# Shaping a minibinder against a universal stress protein

The target is a universal stress protein from an Anaerolineales bacterium. Its site combines a largely hydrophobic helical face with a glycine-rich loop and scattered charged residues.

Target sequence: MSGIVCALRGGQGSLAVRQRAIQRARERDLPLTFLSIIDLKPFAQVDEMMLPALASELAWMTEVLARLAMQQAQQQGVEAHIMIRKGDVATEINRFLRESEANLLLLGAPRGTTANVFGDDAVEQFAVSIQNETGVPVEIARPEQI

Starting binder, 78 residues: MDRFRAAIKALKELTDDEEIKELIERYADRLEKSFKEYEKKTKDKEEQEKFFLEKLAVLVIFMGNEEAFKKLLKELRQ

Here is the predicted structure of the unmutated complex.
Amino acid sequence: MSGIVCALRGGQGSLAVRQRAIQRARERDLPLTFLSIIDLKPFAQVDEMMLPALASELAWMTEVLARLAMQQAQQQGVEAHIMIRKGDVATEINRFLRESEANLLLLGAPRGTTANVFGDDAVEQFAVSIQNETGVPVEIARPEQI
Amino acid sequence: MDRFRAAIKALKELTDDEEIKELIERYADRLEKSFKEYEKKTKDKEEQEKFFLEKLAVLVIFMGNEEAFKKLLKELRQ
């Protein structure tokens, strides 16, 4: 039994999704994996020679947040792990869900300015796509209430 | 530097997650140390400003604020 996967990021909803994932893991008595995807596509128009340094900074912040999330879950009695991948967000989440045989994926709110076009609809569409492709239920944690 | 410090303050206000606020501060401290070394290599103020804009772009992407990222990207291309 693989457990629950929480897609972890630093933006809006970061606290909400962490808290919801810990809650679900406790409710179901399942292990929890915090999954972070380092996606460099936003930097595609930056000088290629600068990409290694920018990727290093992003990886550092990602690892710090993932360790913090894991420690918070462990402090609440949840068996927790972290997993950090590089690549396309949708592709790497899909791959990890299949590899881990996940029972539930939690997603936070979309990126702030990206959400302006479709708001929660963009996150809902992403969740539907992942669920259709993997068969894993997806729950969205909303940032406004936590 | 003034723009950098104002941007850091603004980014901290975008979240109610105290752990993210502390991470932002730790990142800012790392950048200030890195800038002291970068400053020894270049006296061009435009290049110095680009250094900070690049690092701010990383933080903005980490926080998922695409609109701010697009704005910073335009400034990096000037």

All structures and outcomes here are computed, with effects judged by comparing predicted interfaces rather than by experiment. Each round is compared with the working design, the best so far.

## The binder's first loop and helices

Q: Do D16->F and E67->L make a predicted stronger binder, a weaker one, or no change?

A: A weaker one. Binder D16, in a loop, grazes target L15, while binder E67, in helix 4, has no steady contact. With both acids made hydrophobic, the binder cannot be placed reliably, so the contacts offer no explanation.

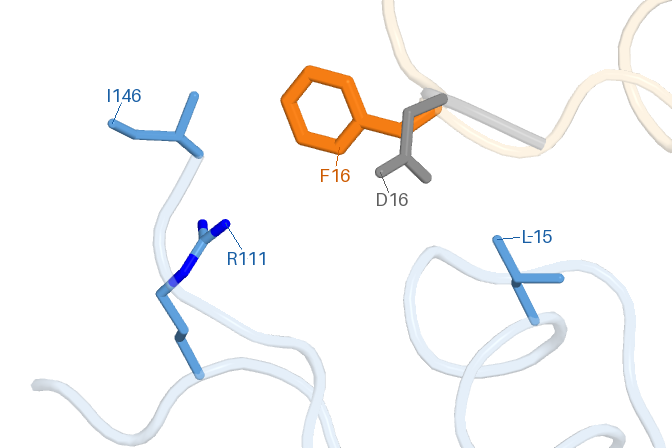
Binder D16->F near target L15, R111 and I146, with the old side chain gray, the new one orange and target residues blue. Only one of the repeated predictions is pictured each time, with dashes for its possible hydrogen bonds; a bond that most other predictions lack is treated as absent in the text.

Q: Can L23->I with A57->L be regarded as beneficial for predicted engagement?

A: Yes, and both carry forward. In helix 2, binder I23 keeps target M61 and V64 and trades W60 for L65 and L68. In helix 3, binder L57 reaches target F43, where alanine made no steady contact. Either may improve the hydrophobic fit.

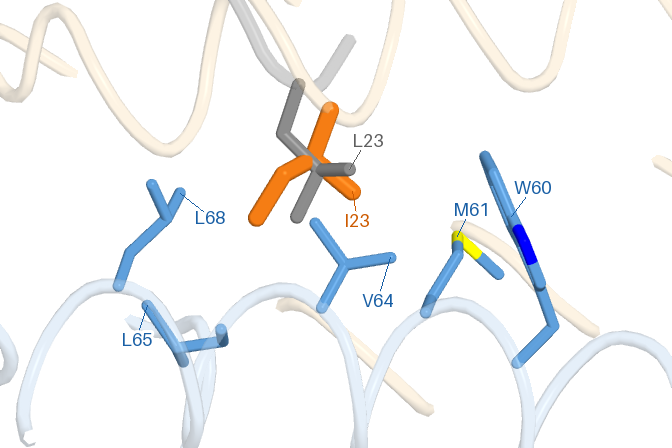
Binder L23->I beside target W60, M61, V64, L65 and L68.

Q: Is E19->D enhancing, neutral or detrimental for predicted affinity?

A: Enhancing, and it is kept. This helix 2 residue retains its contact with target L68 and hydrogen bond to Q72, and adds a salt bridge with R18. The shorter side chain probably positions its charge better.

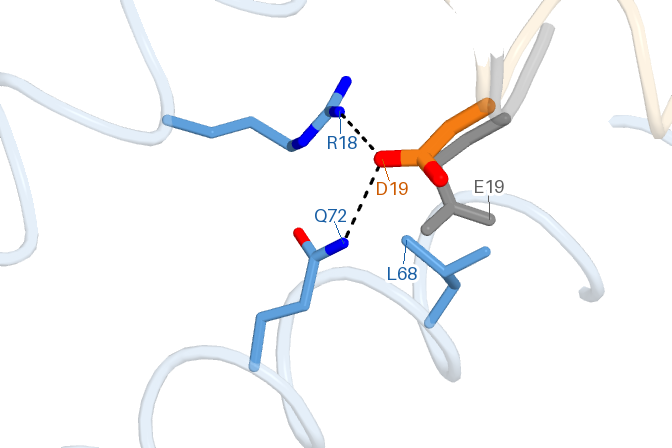
Binder E19->D with target R18, L68 and Q72.

## Helix 3 and the flanking loops

Q: Where do I20->L, E54->Y and K55->F fall: stronger, weaker or unchanged predicted binding?

A: Stronger, and all three join the working design. Binder Y54 lies against target V46, M50 and L54, a patch the glutamate only brushed. Binder F55 gives up a salt bridge with target E57 but meets M50, A53 and L54. Binder L20 exchanges target L65 for G11. Covering greasy surface with rings plausibly helps, though no substitution is tested alone.

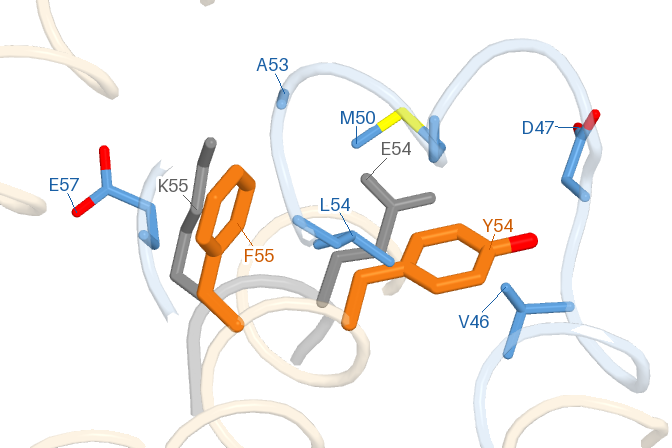
Binder K55->F and E54->Y among target V46, D47, M50, A53, L54 and E57.

Q: Is G64->W expected to benefit engagement?

A: No, it is detrimental. The binder's loop glycine hardly reaches target R9, whereas tryptophan rests against it. Despite that added contact, so large a ring may sit poorly in this loop.

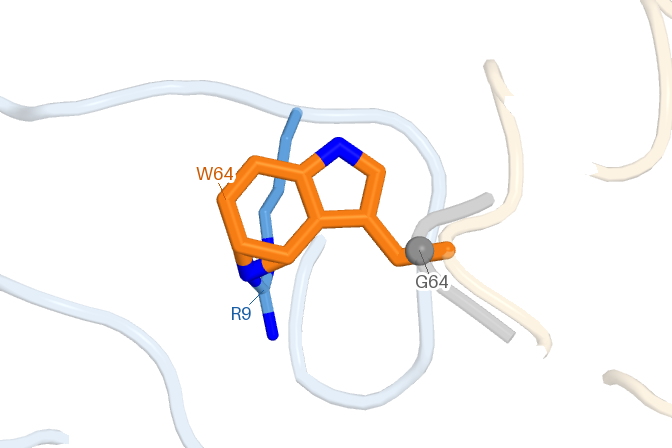
Binder G64->W next to target R9.

Q: How would you classify the predicted effect of D16->E with Y54->D?

A: Detrimental. Either acid at binder position 16 pairs with target R111. Binder D54, however, loses target V46 and M50 and keeps only L54. A small charged group on a hydrophobic patch is the likelier culprit.

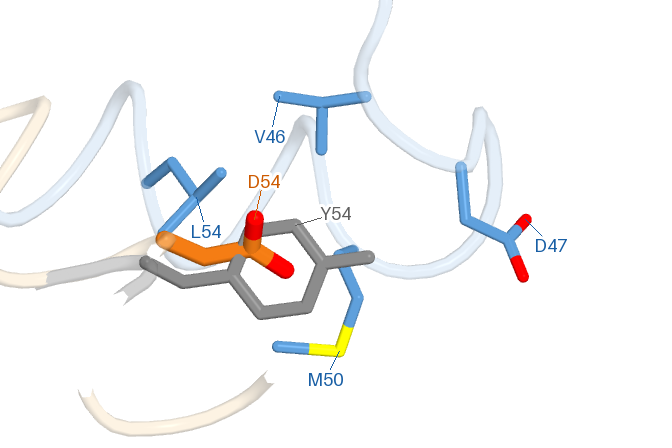
Binder Y54->D near target V46, D47, M50 and L54.

## The polar rim and helix 4

Q: Does D17->Y strengthen predicted binding, weaken it or leave it unchanged?

A: It weakens it greatly. Binder D17, in the first loop, forms a salt bridge with target R18 and a hydrogen bond to the L15 backbone. Tyrosine touches both residues and hydrogen-bonds to R18, but loses the charge pairing and the backbone bond. Binder D19 also lets go of target Q72, suggesting that the aspartate organizes this whole corner.

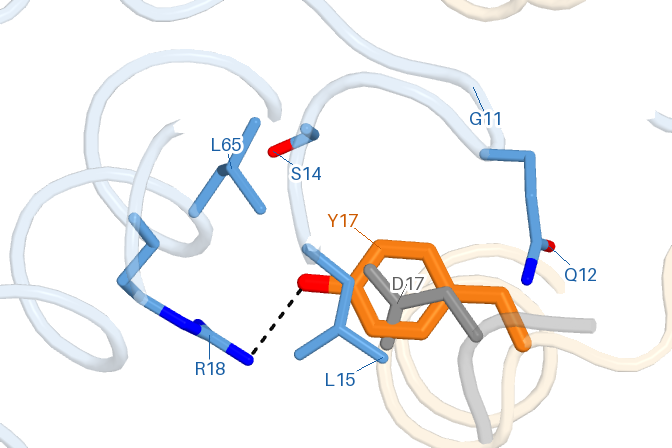
Binder D17->Y amid target G11, Q12, S14, L15, R18 and L65.

Q: Do D19->E, R30->Y and L59->I help modelled engagement?

A: No, they harm it. Binder E19 keeps target R18 but loses its bond to Q72. Binder Y30 still meets target W60 but cannot form arginine's salt bridge with E57, and binder I59 draws back from target M61. Binder D17 also loses target R18. Any of these losses could contribute.

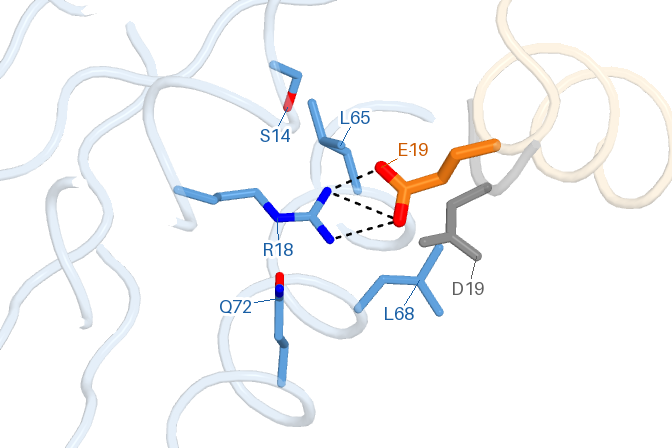
Binder D19->E with target S14, R18, L65, L68 and Q72.

Q: Is the predicted effect of L73->I enhancing, neutral or detrimental?

A: About neutral, so leucine stays. The contact between this helix 4 residue and target Q45 loosens, which suggests it contributes little.

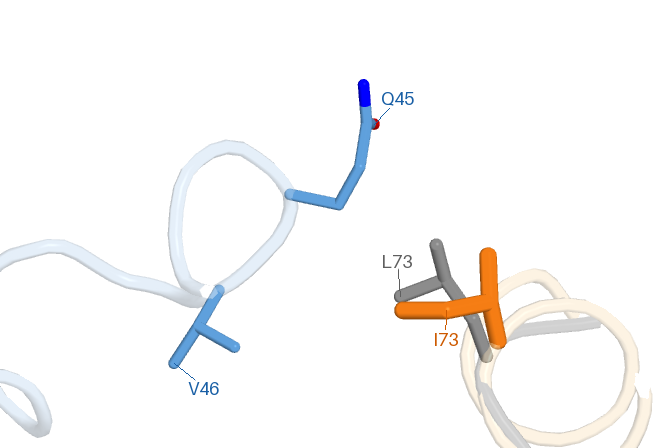
Binder L73->I near target Q45 and V46.

## The hydrophobic centre and its neighbours

Q: Do V58->A, F62->Y and G64->Y give stronger, weaker or unchanged predicted binding?

A: Far weaker. In the working design, binder V58 nestles among target F43, L54, E57, L58 and M61. Binder F62 contacts target L58, M61 and L65, and bonds backbone to backbone with G10. The variant has no dependable placement. Shrinking the valine, adding a hydroxyl among hydrophobic residues or crowding the loop at binder position 64 could each be responsible.

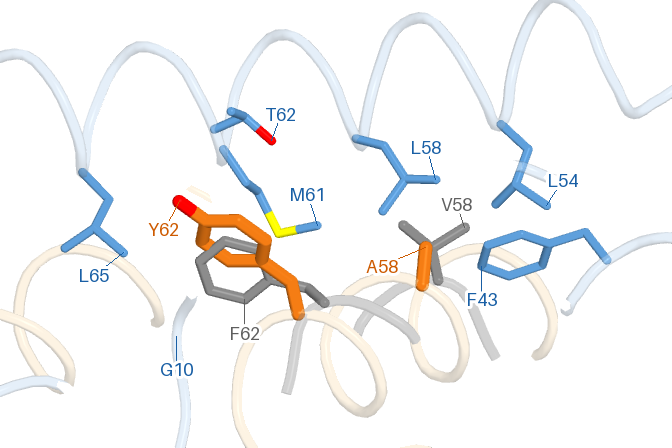
Binder F62->Y and V58->A with target G10, F43, L54, L58, M61, T62 and L65.

Q: Can L20->I be considered beneficial for predicted engagement?

A: No, it is essentially inconsequential, and L20 stays. Binder I20 keeps target G10 and swaps G11 for S14 and L65. This reversal suggests that the earlier gain alongside I20->L came mainly from the aromatic pair.

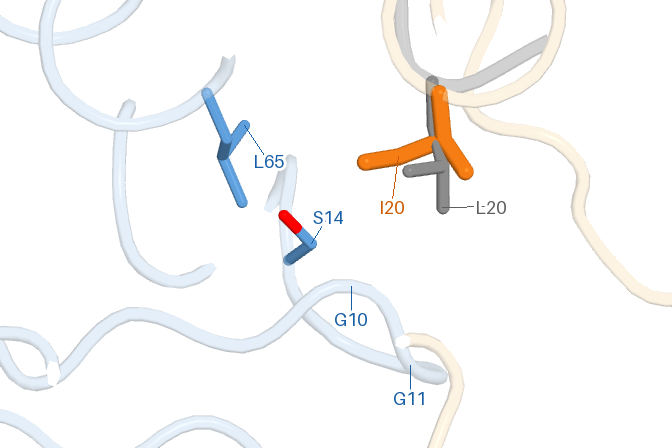
Binder L20->I beside target G10, G11, S14 and L65.

## The edges of the interface

Q: How do Y54->D, M63->L and L73->V rate for predicted affinity?

A: Detrimental. Binder D54 again leaves target V46 and M50, and binder V73 slips away from target Q45. Either residue at binder position 63 only skims target G10 and G11. The missing tyrosine is a plausible cause.

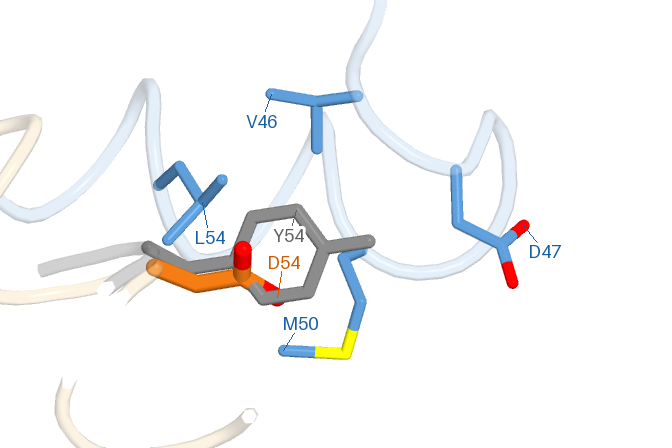
Binder Y54->D facing target V46, D47, M50 and L54.

Q: With G64->T and F69->V, is the binder predicted to be stronger, weaker or unchanged?

A: Roughly unchanged, and neither is kept. Binder T64 gains contact with target R9, while binder V69, in helix 4, loses phenylalanine's contact with target P42. The effects may both be small, or may cancel.

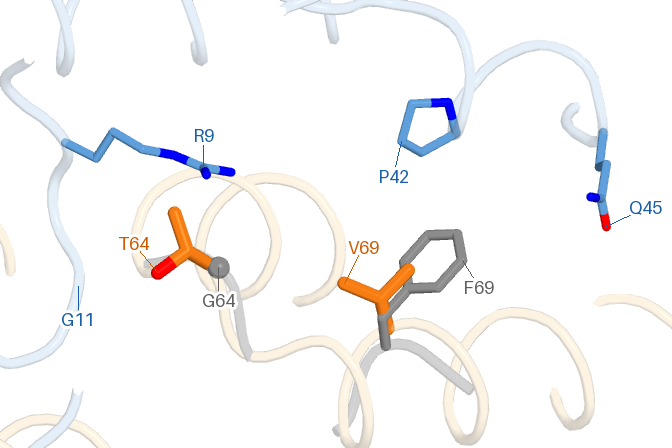
Binder G64->T and F69->V near target R9, G11, P42 and Q45.

Q: Are R26->K and R77->G expected to benefit engagement?

A: No, they are detrimental. Binder R26 leans on target W60, which lysine scarcely reaches; arginine's flat tip may suit the ring better. Binder G77 loses the hydrogen bond to target Q45 and may loosen helix 4. Their shares cannot be separated.

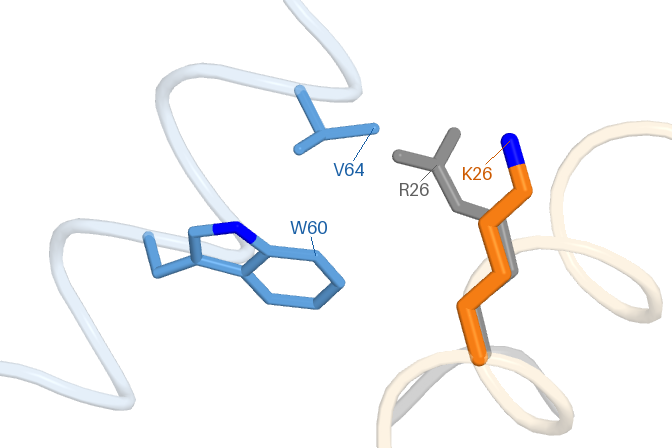
Binder R26->K beside target W60 and V64.

Q: Are Y27->F, Y54->D and M63->L enhancing, neutral or detrimental in the prediction?

A: Detrimental. Binder F27 keeps target E57 and M61 but loses W60, and binder L63 remains marginal. Binder D54 once more uncovers target V46 and M50. Every variant carrying it fares worse, which implicates it without isolating it.

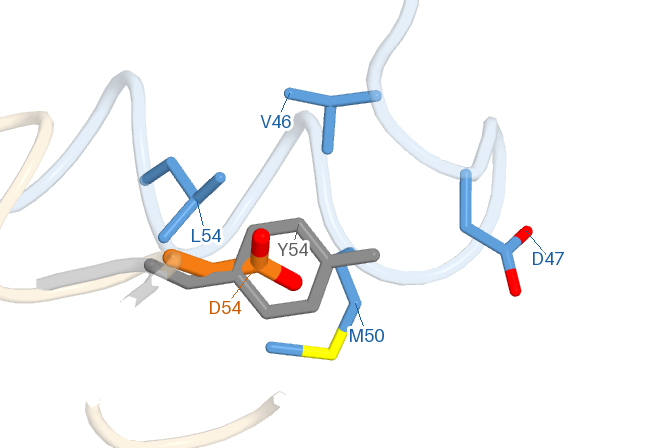
Binder Y54->D alongside target V46, D47, M50 and L54.

Q: Does L31->V make predicted binding stronger, weaker or no different?

A: Stronger, and it is kept. This helix 2 residue goes from grazing target E57 to having no steady contact. Binder M63 settles against target G10, while binder F55 loses target M50 and A53. The contacts do not explain the gain.

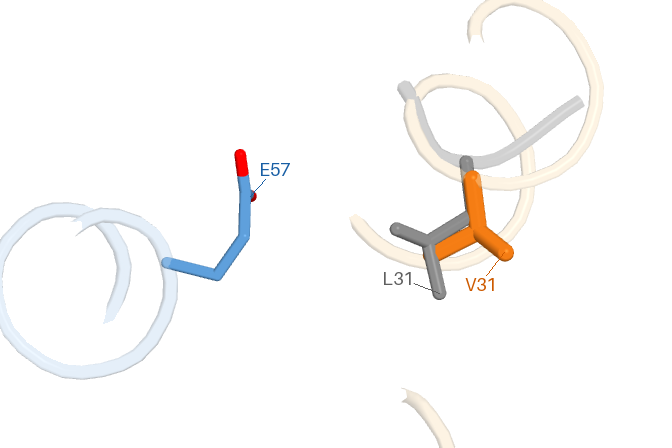
Binder L31->V near target E57.

## What this target wants

The best design carries E19->D, I20->L, L23->I, L31->V, E54->Y, K55->F and A57->L. Its modelled interface is confident and far better than the starting one.

Final sequence: MDRFRAAIKALKELTDDEDLKEIIERYADRVEKSFKEYEKKTKDKEEQEKFFLYFLLVLVIFMGNEEAFKKLLKELRQ

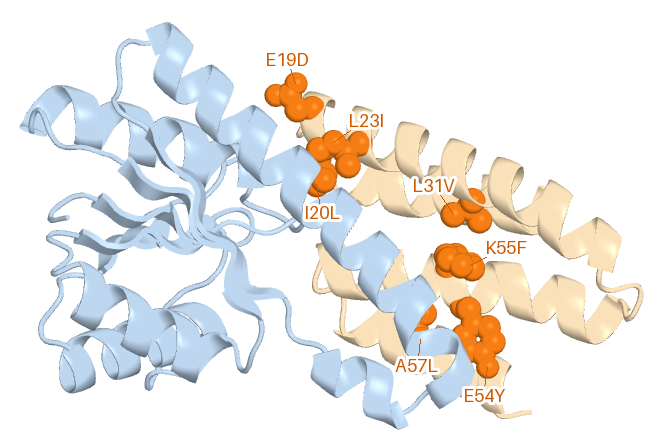
The final complex, with the target pale blue, the binder pale orange and side chains that differ from the start as orange spheres.

The predictions favor a hydrophobic centre, with binder I23, V58, L59, I61 and F62 covering the target's helical face and F43. Beside it they favor aromatic rings at binder positions 54 and 55, with Y54 spanning target V46, M50 and L54.

At the rim, they favor short acids at binder positions 17 and 19, facing target R18, and an acid at 16 for target R111. The favored design also keeps binder R26, Y27 and R30 around target W60 and E57, and binder R77 at target Q45. Binder positions 20 and 73 accept leucine or isoleucine.

The predictions argue against tyrosine at binder position 17, tryptophan at 64 and probably aspartate at 54. Disturbing binder V58 and F62 also looks risky, although that evidence comes from combined substitutions.